Side-chain replacements in a minibinder against the thioesterase YigI

The binder covered a surface built mainly of β-strands, with hydrophobic and charged side chains exposed, on the medium/long-chain acyl-CoA thioesterase YigI from Betaproteobacteria. None of the designs was made or assayed; all structures and outcomes were computed.

Target sequence: MSQTYFGIEIPFIEKMAMDVEKISEDLVHVHLDLQPWQCNSFGVAHGGVMMTLLDFAMAMAAKVKHGHLGGAMTIDMSTSFIKGGKGKMVVHGTVLKAGKSIQFCEASAYDASGDLLAKSMGTFKLVEFR

Starting binder, 73 residues: MSEEEMEELIRIFIRRANEIARELGPEVNEEFDDVAEKFVDGIIYFRYFGDPEELLDAIDDFVEFLEDLAKRR

This is the structural model for those sequences.
Amino acid sequence: MSQTYFGIEIPFIEKMAMDVEKISEDLVHVHLDLQPWQCNSFGVAHGGVMMTLLDFAMAMAAKVKHGHLGGAMTIDMSTSFIKGGKGKMVVHGTVLKAGKSIQFCEASAYDASGDLLAKSMGTFKLVEFR
Amino acid sequence: MSEEEMEELIRIFIRRANEIARELGPEVNEEFDDVAEKFVDGIIYFRYFGDPEELLDAIDDFVEFLEDLAKRR
């Protein structure tokens, strides 16, 4: 049986082995235990992996905040990469401002020591599946 | 206007929208919500069809919203 993320199947996220946890109506956590194939040449999380974690966390926060069963389309995101990620990572996703369909979100990624790895802001449109 | 010029304009107004979202905070603001939705829909339409007309109209509305906001402050 395929894994779902707040009611939807996302094969890319499943293959990346990311987990999402609803913490409250205003906060989700996304977890990843970093694997060697997800690292860059320096042995830390690939920038694309970090962007995926941050995007997913913001998108899931938007879905949770709105109780939305459909998808969340990423319109734009801006990411600051602060420190290379190793090991177990957690990303906090929140909705800064919730509109009817347009959600302004933020996400911050941390390592097991609590060090800030990356921070992102994004704009999302909630959409219906057909 | 060229595609590159339109994308630069999008980047400018996306940044401004995020700043306003932070300034306004979580309280509902129907006028901002409407402006943001029209703007994002215009972006999607422009990128899919190549026609900037709706996006430019949405930016005009966004500018009007910004002017009104500035008068109140």

In the starting model, binder helices 1 and 2 lay across target I75, I102 and F104, and the backbone of their connecting loop hydrogen-bonded to target K97. Binder R22 and D41 formed salt bridges with target E106 and K125, respectively. Each round modified, and was compared with, the best design so far, called the baseline.

In round 1, N29D+E37N+I43M ranked far worse than the starting design. Binder E37 in helix 2 had rested against target I102, while N29 and I43 only grazed the target. The variant could not be placed reliably, so the responsible replacement remained unknown.

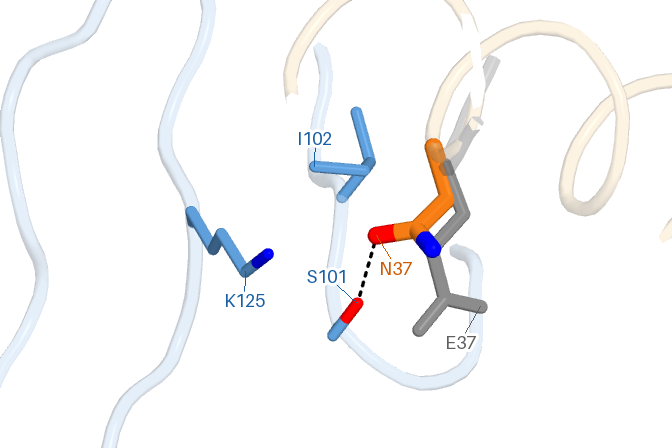
E37N beside target S101, I102 and K125, with the old side chain in gray, the new in orange and target residues in blue. Only one of the repeated predictions is pictured each time, with dashes for its possible hydrogen bonds; some don't hold up in repeat predictions, and the text doesn't count them.

Round 2, N18F+E67K, came out ahead in the prediction. In helix 1, N18 had touched target F104 and M121 and hydrogen-bonded to T123. Phenylalanine gave up that bond but packed against all three, plus L96 and G122. Binder I43 gained contact with target I75, while E37 loosened from target I102. Position 67 in helix 3 made no lasting contact, so fuller coverage of a hydrophobic patch was the likelier cause, although it was not isolated. Both replacements entered the baseline.

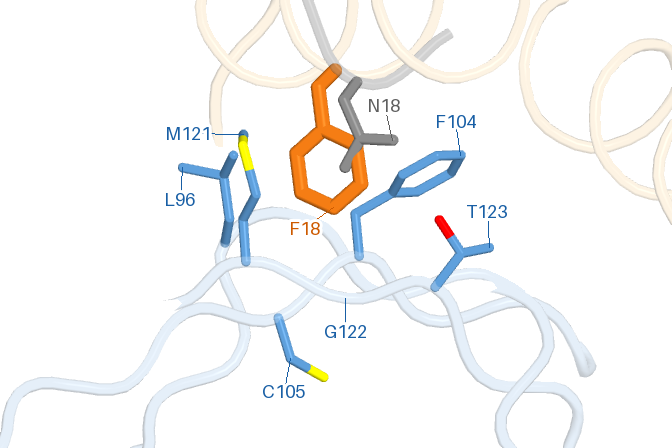
N18F among target L96, F104, M121, G122 and T123.

F18R+A21G+P26D, in round 3, was predicted to be severely damaging. No dependable complex emerged. Arginine put a charge where the ring had covered hydrophobic residues, and glycine removed the methyl group lying against target K97 and F104, possibly also weakening helix 1. Loop residue P26 had been peripheral.

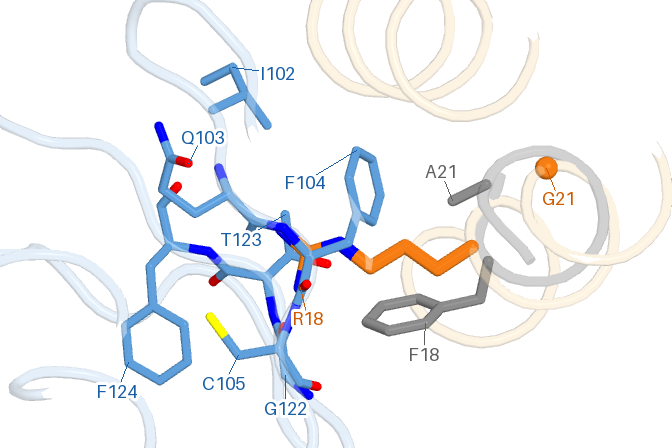
F18R+A21G overlaid on the baseline pose, near target I102, F104 and T123.

Round 4 introduced P26E+G42A and ranked far worse. Binder P26 had only brushed target L96 and K97, and G42 in helix 2 had no persistent partner, so the contacts did not explain why the binding mode became uncertain.

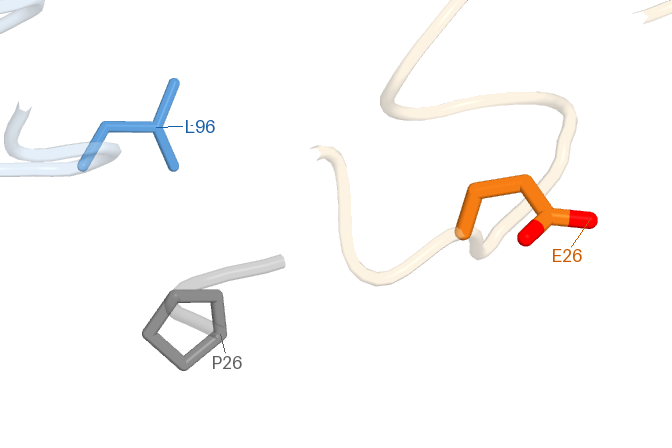
P26E overlaid on the baseline pose, near target L96.

In round 5, R22H+F32R was predicted to impair binding greatly. R22 in helix 1 had lain against target L96 and paired with E106, while F32 in helix 2 had covered target K97 and F104. The variant had no reliable placement. Histidine, shorter and mostly neutral, would probably lose the salt bridge, and arginine would bring a like charge toward target K97.

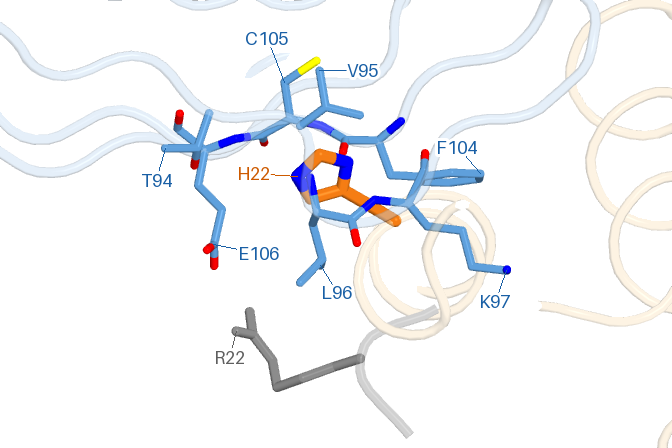
R22H overlaid on the baseline pose, near target L96, K97 and E106.

With A21Y+R22L, round 6 came out far behind in the prediction. The complex was poorly defined. Tyrosine may have been too large for alanine's place against target K97 and F104, and leucine could not form a salt bridge with target E106.

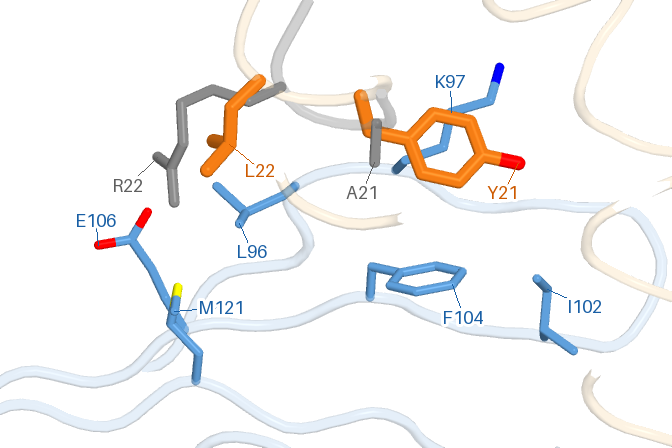
A21Y+R22L with target L96, K97, F104 and E106.

Round 7, R22D+E37L, ranked far worse. No trustworthy pose was obtained, but aspartate facing target E106 would plausibly turn attraction into repulsion. Binder E37 had only skimmed target S101 and I102.

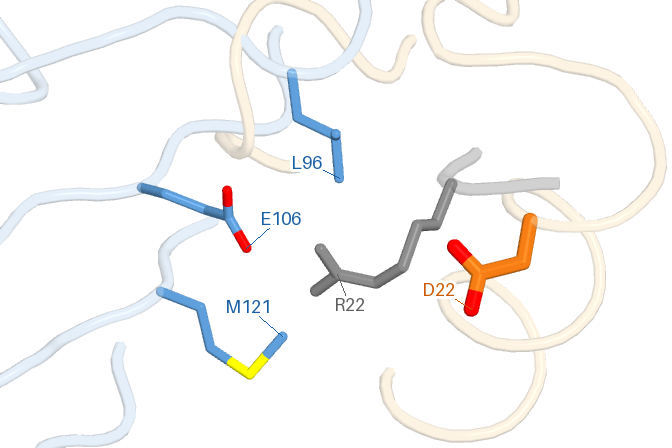
R22D overlaid on the baseline pose, near target L96, E106 and M121.

R22Y+D33A+V40K, in round 8, was predicted to be highly damaging. The binder's position became uncertain. Besides removing the charge that paired with target E106, the set put lysine where V40 of helix 2 had nestled among target I75, I102 and K125, a poor setting for a positive charge. Binder D33 had been marginal, near target A98 and G99.

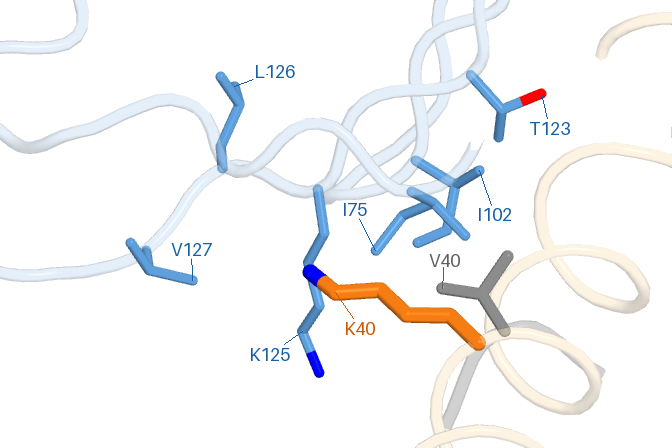
V40K overlaid on the baseline pose, near target I75, I102 and K125.

Round 9 combined E8A+V28D+A36M and was predicted to improve binding. In helix 2, A36 had touched target I102 and F104, and the longer methionine lay against F104. Position 8 in helix 1 stayed off the interface, and loop position 28 lost a faint contact with target K97. Flexible methionine may have fitted the aromatic ring more closely, but the contacts did not establish the cause. All three replacements were carried forward.

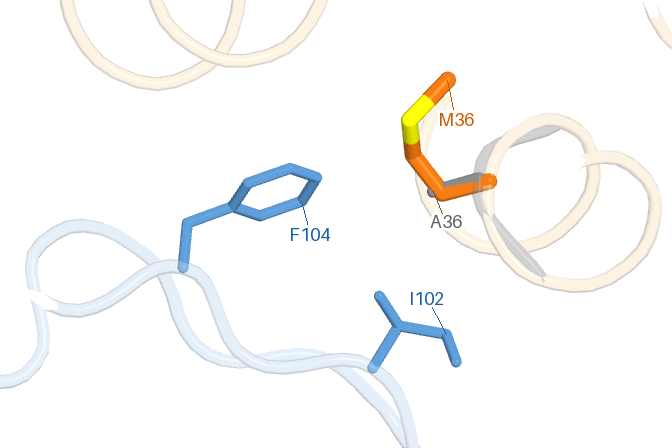
A36M beside target I102 and F104.

In round 10, F18H+E27G+N29D was predicted to be tolerated, ranking about level with the baseline, which was retained. Histidine lost target L96 but kept F104, M121 and G122, adding hydrogen bonds to T123 and the G122 backbone. These may have compensated for the reduced packing. In the loop, G27 preserved the bond to target K97, which needed only backbone atoms, and position 29 remained peripheral. Binder D33 stopped packing against target K100.

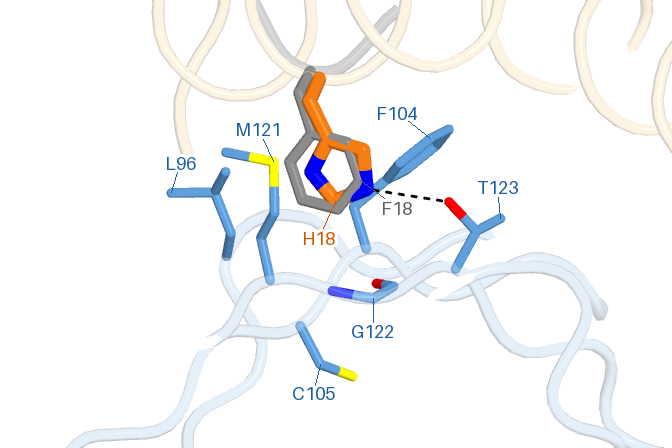
F18H with target L96, F104, M121, G122 and T123.

Round 11, F18K+R22W, came out behind in the prediction. Lysine kept target F104 and M121 but exchanged L96 and G122 for a salt bridge with D76 and a hydrogen bond to S78. Tryptophan retained target L96 without the E106 salt bridge. Binder I43 also lost its packing against target I75, and binder R47 its hydrogen bond to that residue's backbone. The new polar contacts apparently did not offset these losses.

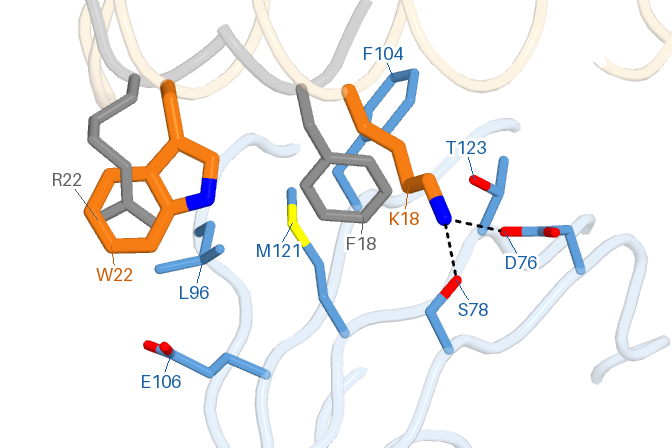
F18K+R22W with target D76, S78, L96, F104 and E106.

E37V+V40M ranked far worse in round 12, and no convincing complex was found. Binder E37 had sat at the edge of the site, whereas V40 had fitted against target I75, I102 and K125. Methionine may have crowded that space despite being hydrophobic, and valine at 37 may have weakened the helix.

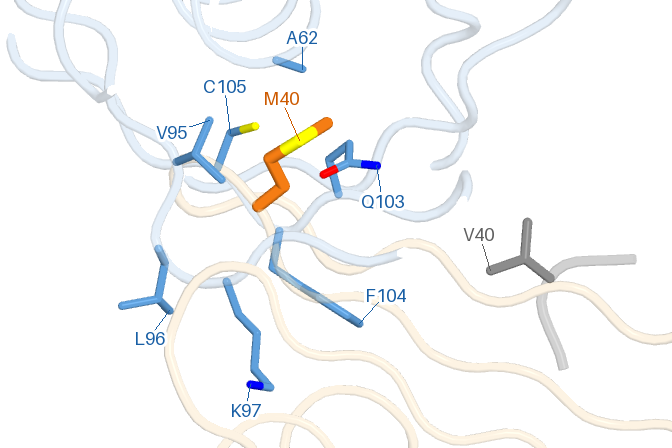
V40M overlaid on the baseline pose, with target L96, K97 and F104.

In round 13, M36P+R47K was predicted to impair binding severely. The binder adopted a different pose, in which position 36 no longer met target F104 and position 47 no longer bonded to the backbone of target I75. Proline, lacking an amide hydrogen, probably disturbed helix 2, although the shorter lysine could also have contributed.

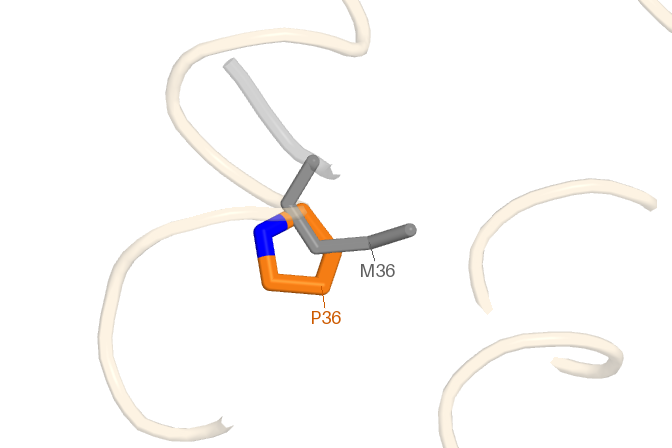
M36P, with the baseline binder superimposed on the variant's pose.

Round 14, I14L+F65Y, was predicted to be advantageous. In helix 1, I14 had contacted target D76, and leucine reached I75 as well, perhaps because its branch lies farther from the backbone. Binder F18 gained contact with target E106, and binder I44 with target K125. Position 65 in helix 3 remained off the interface, though an indirect effect was possible. Both replacements joined the baseline.

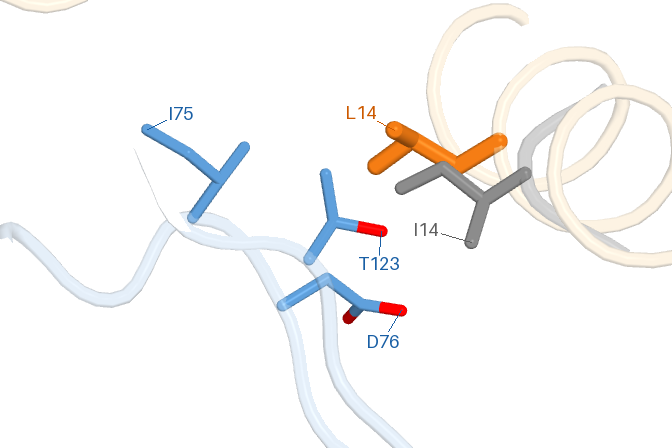
I14L beside target I75, D76 and T123.

F18I+D33E came out far behind in the prediction for round 15. Isoleucine held target F104 and M121 but lost L96, E106 and G122, suggesting that hydrophobicity could not substitute for the reach of a ring. In helix 2, E33 kept the contact with target G99 and the hydrogen bond to the K100 backbone, but no longer packed against K100.

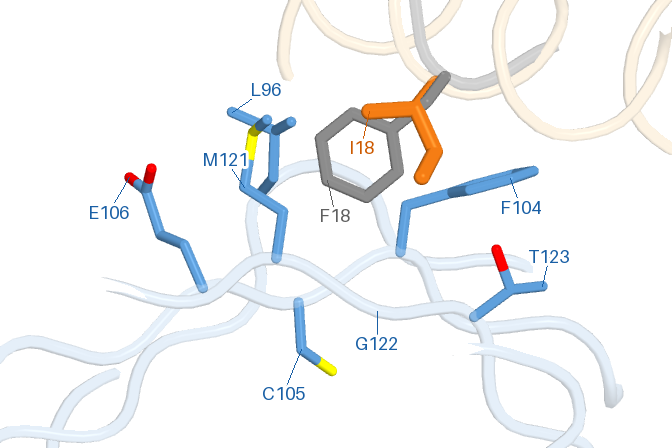
F18I with target L96, F104, E106, M121 and G122.

Round 16, F18L+A21W+V40D, ranked far worse and yielded no credible binding mode. The set removed the ring at 18, added bulk against target K97 and F104, and placed a carboxylate by target I75 and I102. Any of these could have been responsible.

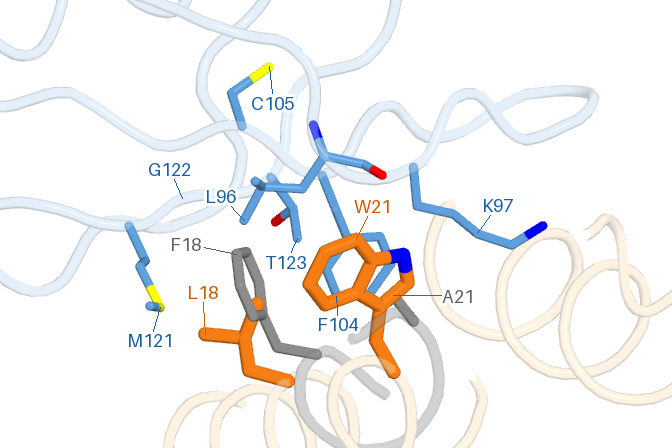
F18L+A21W with target L96, K97, F104 and M121.

The best design came from round 14 and carried E8A+I14L+N18F+V28D+A36M+F65Y+E67K. It ranked far better than the start, and its interface was predicted with confidence.

Final sequence: MSEEEMEALIRIFLRRAFEIARELGPEDNEEFDDVMEKFVDGIIYFRYFGDPEELLDAIDDFVEYLKDLAKRR

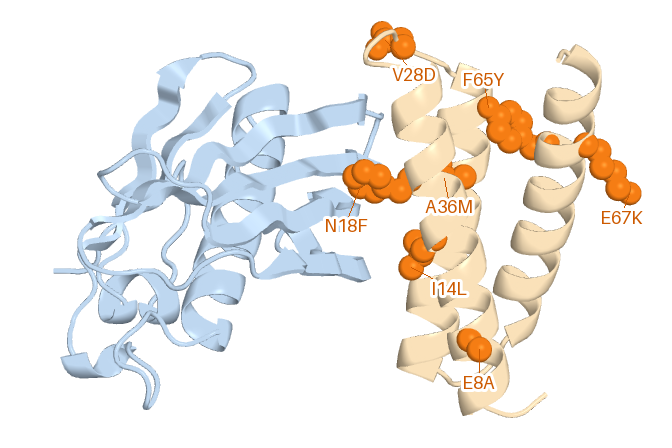
The final complex, with the target in pale blue, the binder in pale orange and side chains differing from the start as orange spheres.

Overall, the predictions favored a hydrophobic face with charged partners at its edges, although no replacement was examined alone. Binder position 18 appeared to need a flat ring over target F104 and M121, either phenylalanine or, comparably, histidine. Small A17 and A21, with larger F32 and M36, completed the cover of target F104, while L14, V40, I43 and I44 gathered around target I75. The favored polar contacts were the salt bridges from binder R22 to target E106 and D41 to K125, the bonds from binder D33 and R47 to the target backbone, and those from the binder's loop backbone to target K97. The predictions disfavored designs that replaced R22, put aliphatic or positively charged residues at 18, had glycine or large rings at 21, added charge or length at 40, or introduced arginine at 32 or proline at 36.